Mutating an antibody Fv against a GIY-YIG domain-containing protein

A phenylalanine on a helix is the most distinctive residue of this site on the GIY-YIG domain-containing protein, where leucines and tyrosines lie alongside a polar, charged loop. The structures and binding effects described here all came from computation, and none was observed in an experiment.

Target sequence: MVKRYFPYKSDKAGKKFYIINNEDKKIYFGATGYEHFTEGHLDERRKLAYFSRHRNDKINDPNSSGFWSFRYLWLYPSYDQAYKKIIPILKLYHLV

Starting Fv: VH: QVQLQQSDAELVKPGASVKISCKASGYDFTDFFMHWVKQKPEQGLEWIGYIFVALDDIKYNEKFKGKATLTADKSSSTAYMQLNSLTSEDSAVYFCKMDGPEYWGQGTTLTVSS VL: DIVMTQSQKFMSTSLGNRVSVTCKASQNVDNQVAWFQQKPGQSPKTLIYSASRRLSGVPDRFTGSGSGTDFTLTINNVQSEDLAEYFCQQYYTQPYTFGGGTKLEIK

Structure prediction before any mutation:
């Protein structure tokens, strides 16, 4: 049984990850061929550039690709740290 | 659980400044957008701006540039909004709102009277 | 600025009825619309985000729909505690803007 709102490595070309929402829909995020903050050089300037380009994205909606891209790939310095910060948000929305 | 506690109502003279506080508890408020909203008695809600502490990003509605200044103190988990050069048009209830978890402060009533 | 228009300022209904509050954006806002409830003397409470997604603790009789420019908050089986003013807001582009509000009366 797969966990909902958990980042799995993508089974779709061009995307790095997906989550499964509470409607059993796959939400893909993280374009392949692009270095993300979480996996790259931890470059604060690239993090700020990403945020500047994407601030109109739905970054506060856990059912959006923008939420996961921003918070899992760009906001924090490691995958483990990112997911630990996301869990409380999911609990606030009663999704986990 | 998240709570947003705003400072008490203010009665001030025209031309003065006021600083309204919004203390967050229950979560790390630096990872969420903190918005400020103005509500006048005749039912207008206006977005003033936000502060996003994690990225040092502060944005204002153009109507409030020069009127409002948004700051935050990480150590006290408190966001602040300063309103300058007050007039009777600034009399309103002011709310802080944490975006994402969607919590609202209780509101701070500002009365500017001569 | 994107203007959010709630054409009905007042609505009156009876307990158990279904009521729909509408909101029209002056240009496309995708699904980046929220709905708020404000009871007399209280701060607003967020009901719906992303046009159709309920926050936890919001009764399932509240539903949101729409995308683009036309949005609807539907209240099924209206209860006495639903006496409030309802606002839409777009957060697609800054400045974020609110609708003018719709006051719901319960007869």
């Amino acid at each position: 049984m797969v966990k909902r709102y958990f980042p799995y490595k993508s089974d779709k070309a061009g995307k790095k990850f997906y989550i499964i929402n509470n409607e059993d829909k796959k939400i893909y995020f993280g374009a392949t061929g692009y270095e993300h903050f979480t996996e790259g050089h931890l470059d604060e300037r690239r993090k700020l550039a990403y945020f500047s380009r994407h601030r109109n994205d739905k970054i506060n909606d856990p059912n959006s690709s923008g939420f996961w891209s921003f918070r899992y790939l760009w906001l924090y310095p490691s995958y483990d740290q990112a997911y630990k910060k996301i869990i409380p948000i999911l609990k606030l929305y009663h999704l986990v | 659980q998240v709570q947003l506690q705003q400072s008490d109502a203010e009665l001030v003279k025209p031309g003065a400044s006021v600083k309204i506080s919004c203390k967050a508890s229950g979560y790390d408020f630096t990872d969420f957008f903190m918005h400020w909203v103005k509500q006048k008695p005749e039912q207008g809600l206006e977005w003033i701006g936000y502060i996003f502490v994690a990225l040092d990003d502060i944005k204002y509605n153009e109507k409030f540039k020069g009127k409002a200044t948004l700051t935050a103190d990480k150590s006290s988990s408190t966001a602040y909004m300063q309103l300058n050069s007050l007039t009777s048009e600034d009399s309103a209830v002011y709310f802080c709102k944490m975006d994402g978890p969607e919590y609202w402060g209780q509101g701070t009533t500002l009365t500017v009277s001569s | 600025d994107i203007v959010m228009t709630q054409s009905q300022k007042f609505m009156s209904t009876s307990l158990g009825n279904r009521v729909s509050v509408t909101c029209k954006a002056s240009q496309n806002v995708d699904n980046q619309v929220a709905w708020f409830q404000q009871k007399p003397g209280q701060s607003p409470k967020t009901l719906i985000y992303s046009a159709s997604r309920r926050l936890s603790g919001v009764p399932d009789r509240f539903t949101g729909s729409g995308s683009g420019t036309d949005f609807t908050l539907t209240i099924n089986n209206v209860q006495s505690e639903d006496l409030a003013e309802y606002f839409c807001q777009q957060y697609y582009t800054q400045p974020y803007t609110f609708g003018g509000g719709t006051k719901l009366e319960i007869k």

Numbering is sequential along each chain and follows no antibody scheme. Antibody residues are marked heavy or light, and all others belong to the target. Each round was compared with the working design, meaning the best so far. At first that was the starting Fv, which could not be placed on the target with confidence.

1. Heavy F33W + heavy A54E made predicted binding stronger, and the pair became the working design. A pose emerged in which heavy Trp33, in CDR-H1, lay against Phe51, Arg55, Ile59 and Phe70. Heavy Glu54, in CDR-H2, only grazed Leu75 and Tyr76. A broad indole ring suits such a largely hydrophobic patch, although this round could not divide the credit between the mutations.

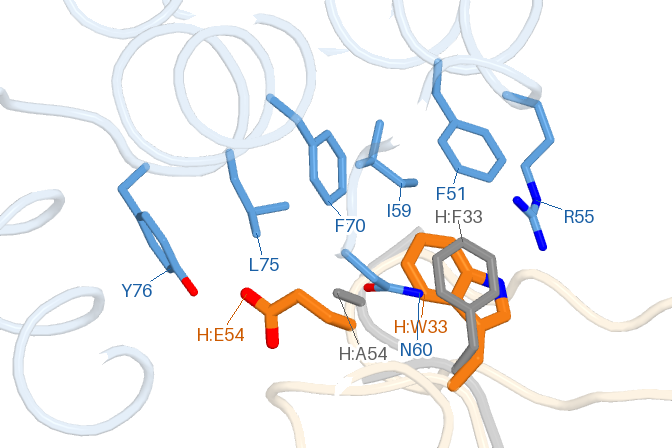
Heavy F33W + heavy A54E near target Phe51, Ile59, Phe70, Leu75 and Tyr76, with old side chains gray, new ones orange and target residues blue. These views use one predicted model apiece and draw its polar contacts as dashes; the text counts only contacts that most of the models share.

2. With heavy L55V + light R53Y, predicted binding was essentially unchanged, so the working design stayed. Heavy Leu55 in CDR-H2 had reached Phe51, Phe70 and Leu75, while the shorter valine reached only Phe51. In CDR-L2, light Arg53 had paired with Asp61 and leaned on Asn63, but tyrosine found no stable partner. The contacts do not explain why these losses cost so little.

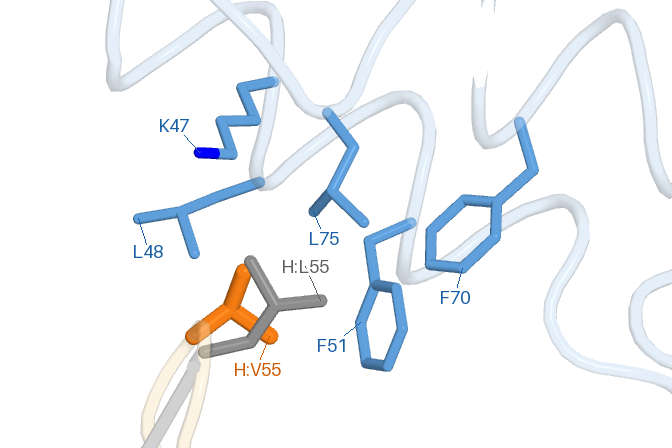
Heavy L55V with target Phe51, Phe70 and Leu75.

3. Computed binding went down with heavy E54M + light S56R, and both were dropped. Heavy Met54 settled against Leu75, and light Arg56 in CDR-L2 added hydrogen bonds to His94, which serine had simply rested on. Heavy Trp33 also picked up Asn60. However, heavy Asp31 lost its salt bridge to Lys85 and heavy Tyr50 left Arg55, so the longer side chains may have gained local contacts by disturbing the wider fit.

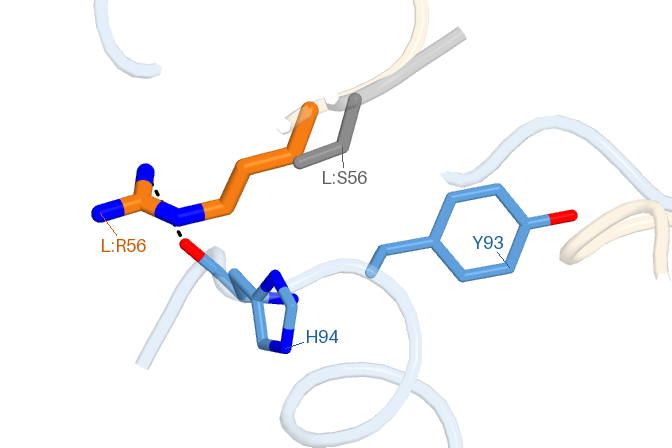
Light S56R beside target Tyr93 and His94.

4. Light Q32Y left predicted binding about level and was not kept. Light Gln32, in CDR-L1, had hydrogen-bonded to the backbone of Asn56. Tyrosine preserved that bond and laid its ring against Lys58, but covering a flexible, charged side chain apparently added little.

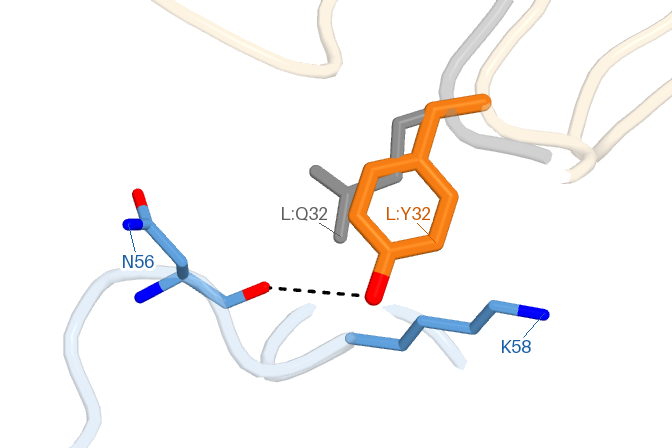
Light Q32Y with target Asn56 and Lys58.

5. Heavy F32V + heavy L55D made predicted binding far weaker, and the pair was discarded. No reliable pose remained. Heavy Phe32 in CDR-H1 had covered Ile89 and Leu92, which valine may have been too short to reach. Aspartate at heavy 55 would have brought a charge up against Phe51, Phe70 and Leu75, with nothing there to compensate for its lost water. Either change could have been responsible.

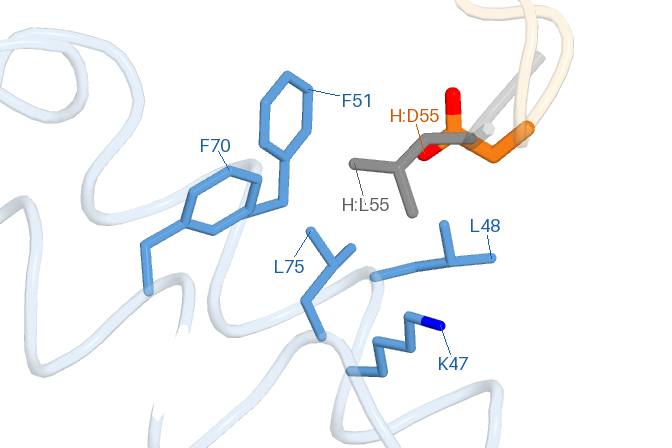
Heavy L55D, laid onto the earlier design's pose, near target Phe51, Phe70 and Leu75.

6. Heavy F52L + light S56T proved far inferior by the score and was rejected. Again the Fv could not be confidently positioned. Heavy Phe52 in CDR-H2 had only brushed Phe70, and light Ser56 had rested on His94, so the contacts do not account for so large a drop. The ring may have supported its own loop, or threonine's branch may have fitted poorly.

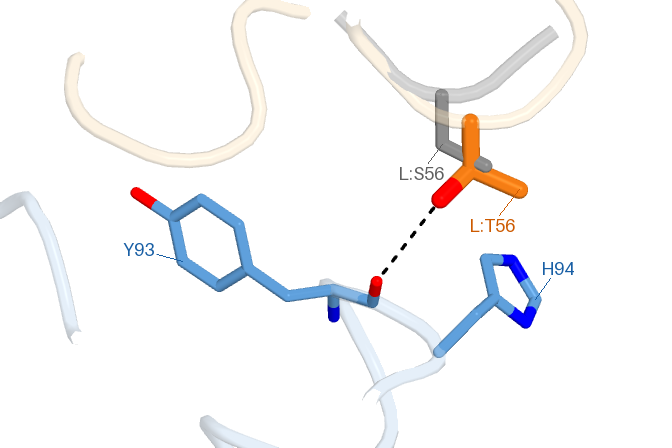
Light S56T next to target Tyr93 and His94.

7. After heavy D57S + light Y96P, computed binding hardly moved, and the working design stood. Serine at heavy 57, in CDR-H2, touched Phe51 just as aspartate had, suggesting that the charge was dispensable. Proline at light 96, in CDR-L3, gave up only a faint contact with Arg55.

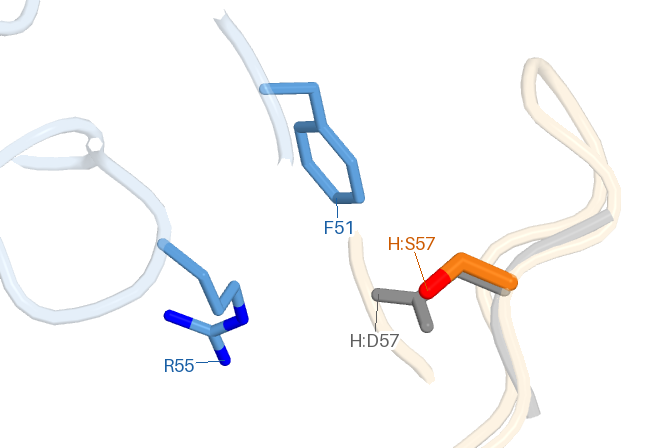
Heavy D57S with target Phe51 and Arg55.

8. Predicted binding improved with heavy F32L, which joined the working design. Leucine kept the contact with Ile89 but let go of Leu92. Elsewhere, heavy Phe52 met Leu75, light Tyr49 met Tyr93, and light Ser50 hydrogen-bonded to Asp61. Heavy Asp31, Trp33 and Tyr50 came away from Ile89, Phe51 and Arg55, respectively. A smaller but still hydrophobic side chain seems to have let both chains seat differently.

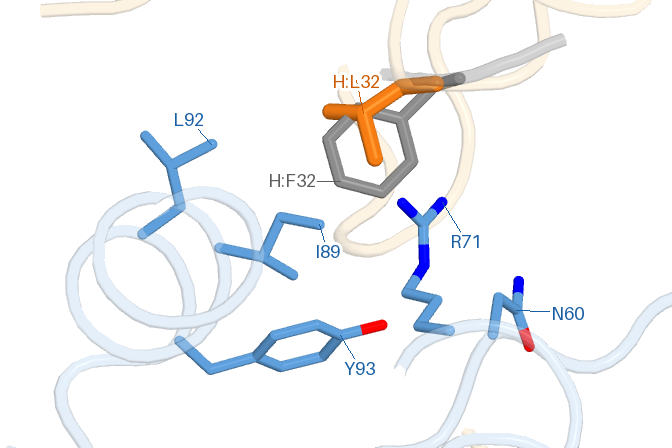
Heavy F32L with target Arg71, Ile89, Leu92 and Tyr93.

9. Heavy L32S sharply reduced predicted binding and was not carried forward. With serine replacing the leucine that had met Ile89, the model no longer settled on a pose. This single mutation suggests that heavy 32 needed nonpolar bulk, which phenylalanine and leucine supplied and a small hydroxyl side chain could not.

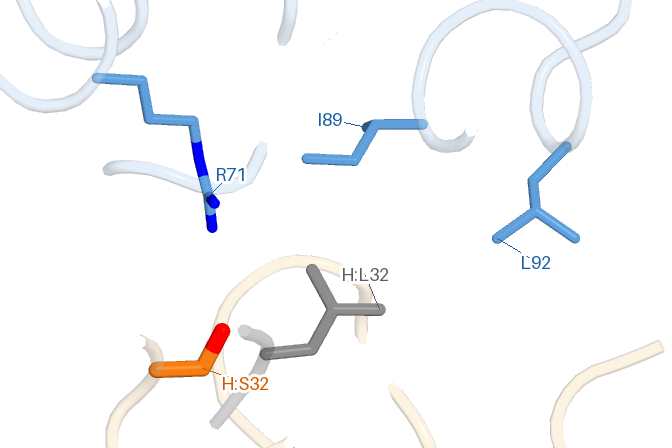
Heavy L32S near target Arg71, Ile89 and Leu92.

10. Heavy D31A sent computed binding up and entered the working design. This CDR-H1 aspartate had formed a salt bridge with Lys85 and a hydrogen bond with Tyr76. Alanine lost both, keeping only the backbone hydrogen bond to Arg71. Heavy Glu54 now lay against Tyr76 and hydrogen-bonded to it, so removing one carboxylate may have made room for another. The gain came despite heavy Lys59 moving close to the similarly charged Arg55.

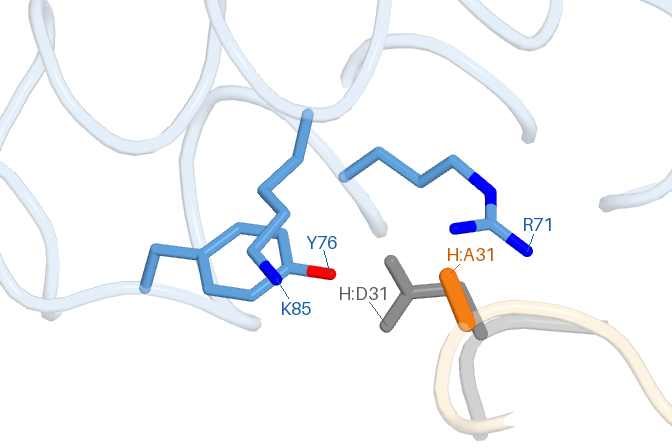
Heavy D31A with target Arg71, Tyr76 and Lys85.

11. Predicted binding was much the same with light N31M, which was left out. The CDR-L1 asparagine had scarcely reached Lys58, and methionine held no lasting contact. Neighboring light Asp30 also stopped lying against Lys58. This polar edge apparently offered a hydrophobic side chain nothing to settle into.

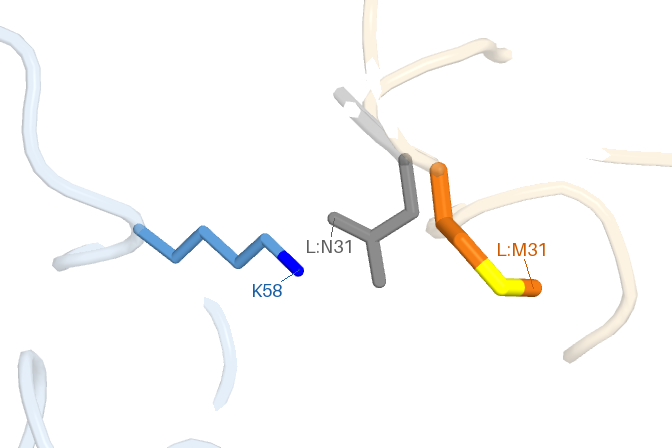
Light N31M beside target Lys58.

12. Light Q32Y + light Y49H gave weaker predicted binding, so neither was adopted. Light Tyr32 spread over Asn56, Asp57 and Lys58, where glutamine had touched only Lys58. At framework position light 49, histidine kept tyrosine's contact with Asp61 but lost Tyr93. Also gone were the light Ser50 bond to Asp61, the light Arg53 salt bridge to Glu23 and the light Asp30 packing against Lys58. Since Q32Y had been neutral in round 4, on an earlier design, the smaller ring at light 49 was the likelier cause.

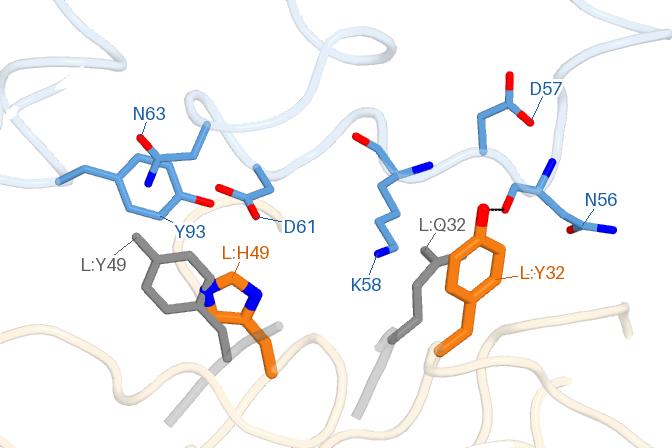
Light Q32Y + light Y49H with target Asn56, Asp57, Lys58, Asp61 and Tyr93.

13. Light Q32Y alone made no real difference to computed binding and was again set aside. Tyrosine met Lys58 as glutamine had, while heavy Lys59 and light Asp30 slipped off Arg55 and Lys58, respectively. This control on the same working design strengthened the case against histidine in round 12.

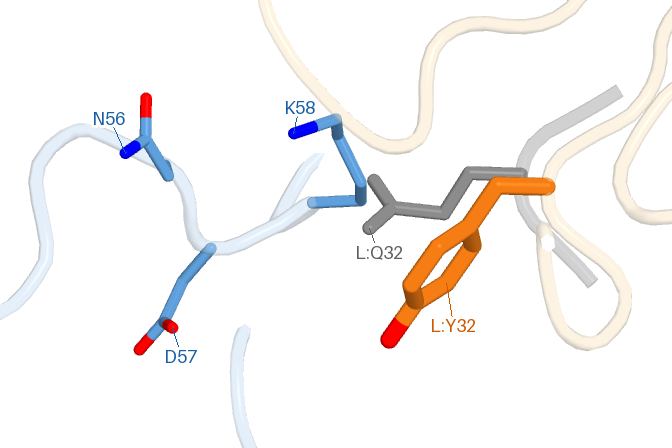
Light Q32Y near target Asn56, Asp57 and Lys58.

14. Heavy W33Q was inferior by the score, and tryptophan stayed. Glutamine traded the ring's packing against Ile59 and Phe70 for a hydrogen bond to Asn60, which heavy Asp99 also came to touch. Farther away, heavy Glu54 lost its bond to Tyr76, light Arg53 its salt bridge to Asp61, and light Asp30 its packing against Lys58. One polar bond was probably a poor substitute for buried hydrophobic surface.

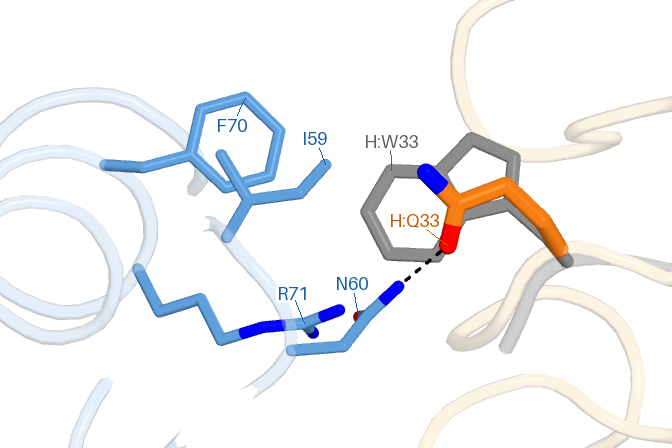
Heavy W33Q with target Ile59, Asn60, Phe70 and Arg71.

15. With light Q32R, predicted binding held steady, and the working design was retained. Arginine stretched along Asn56, Asp57 and Lys58, hydrogen-bonding to the backbone of the first two, and light Asn31 gained a bond to Lys58. Heavy Lys59 moved away from Arg55, and light Asp30 no longer rested on Lys58. The new bonds may have done little more than replace those the loop already made with water.

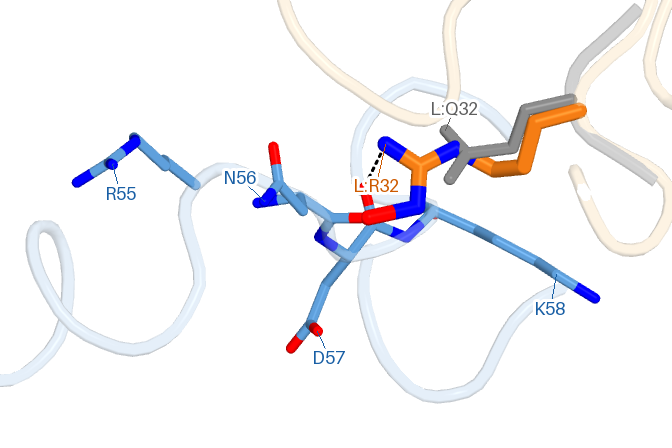
Light Q32R along target Arg55, Asn56, Asp57 and Lys58.

16. Light N31Q + light Y92W left computed binding roughly where it was, and neither was kept. Light Gln31 only skimmed Lys58, and light Trp92 in CDR-L3 only skimmed Asn56, just like the residues they replaced. Light Asp30 again lost its packing against Lys58. The extra size brought no closer fit.

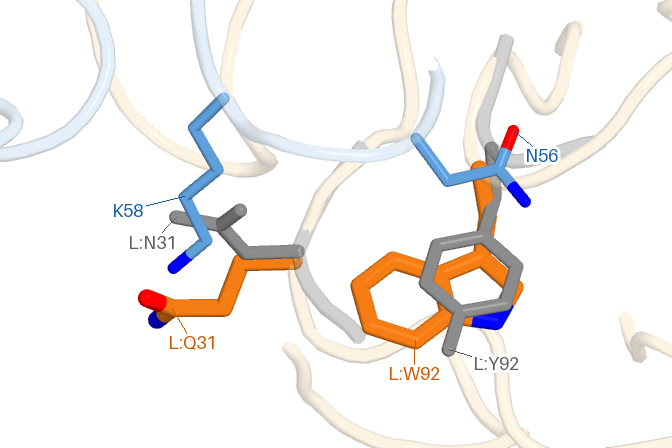
Light N31Q + light Y92W with target Asn56 and Lys58.

17. Predicted binding was about unchanged by light Y92D, so tyrosine remained. Aspartate exchanged a glancing contact with Asn56 for equally faint ones with Asp57 and Lys58, forming no salt bridge, while heavy Lys59 stopped resting on Arg55. Tolerance of both tryptophan and aspartate suggests that light 92 lay at the margin of the interface.

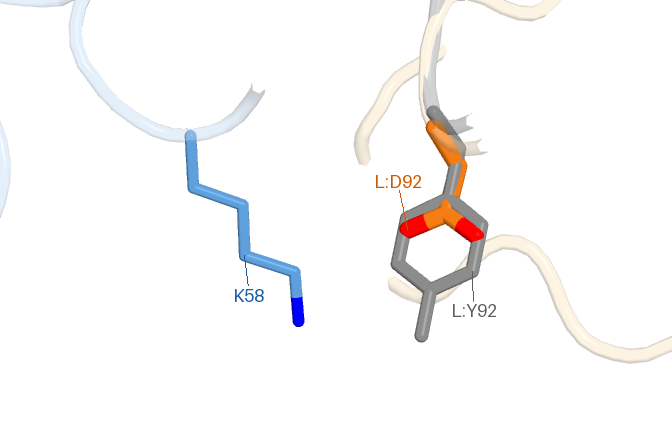
Light Y92D near target Lys58.

18. Computed binding went down steeply with heavy P101T + light Y49D, and the pair was rejected. Heavy Pro101 in CDR-H3 had covered Leu92 and Tyr93, but threonine held only Leu92. Light Asp49 lost both Tyr93 and Asp61, whose negative charge may have repelled it. Light Ser50, Arg53 and Asp30 lost the same contacts as in round 12, and new ones from heavy Val2 to Leu92 and heavy Asp57 to Phe51 did not compensate. Both mutations uncovered Tyr93, a plausible cause, though their shares could not be separated.

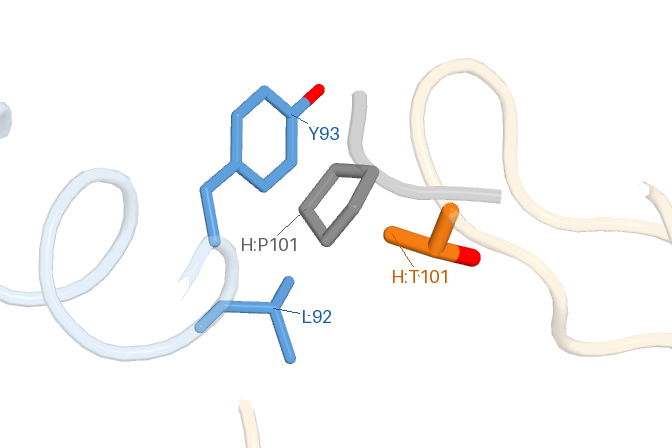
Heavy P101T with target Leu92 and Tyr93.

The best design overall was the one from round 10, carrying heavy D31A + F32L + F33W + A54E and the original light chain. Its predicted binding was far stronger than that of the starting Fv, although the modelled interface was only moderately confident.

Final Fv: VH: QVQLQQSDAELVKPGASVKISCKASGYDFTALWMHWVKQKPEQGLEWIGYIFVELDDIKYNEKFKGKATLTADKSSSTAYMQLNSLTSEDSAVYFCKMDGPEYWGQGTTLTVSS VL: DIVMTQSQKFMSTSLGNRVSVTCKASQNVDNQVAWFQQKPGQSPKTLIYSASRRLSGVPDRFTGSGSGTDFTLTINNVQSEDLAEYFCQQYYTQPYTFGGGTKLEIK

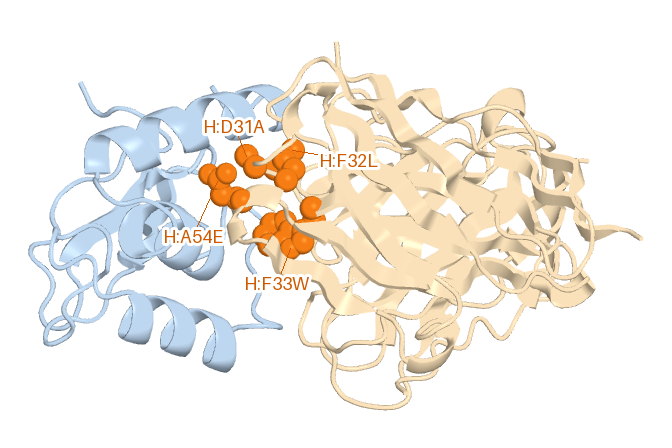
The whole final complex, with the target pale blue, the binder pale orange and side chains that differ from the start as orange spheres.

For this target, the predictions favor hydrophobic cover on two patches. Around Ile59, Phe70 and Leu75, they favor a large ring at heavy 33, with heavy Phe52 and Leu55 alongside, although valine was tolerated at heavy 55 in one paired change. Along the helix bearing Ile89, Leu92 and Tyr93, they favor leucine over phenylalanine at heavy 32. Heavy Tyr27 and Pro101 and light Tyr49 and Leu55 completed that cover, and keeping Tyr93 covered appears worthwhile.

Around those patches, the predictions favor a small, uncharged residue at heavy 31, whose backbone bonded to Arg71, with heavy Glu54 free to reach Tyr76. In the final model, heavy Asp28 paired with Lys85, light Arg53 with Glu23 and Asp61, and light Ser50 and Ser56 hydrogen-bonded to Asp61 and His94, though none was tested alone.

The clearest things to avoid are polar replacements at heavy 32 and 33. Acidic residues at heavy 55 or light 49, histidine at light 49 and removal of the heavy Phe52 ring are also suspect, on evidence from paired mutations. Light 31, 32 and 92, facing the Asn56 to Lys58 loop, accepted varied side chains, but extra bulk or hydrogen bonds there did not improve predicted binding.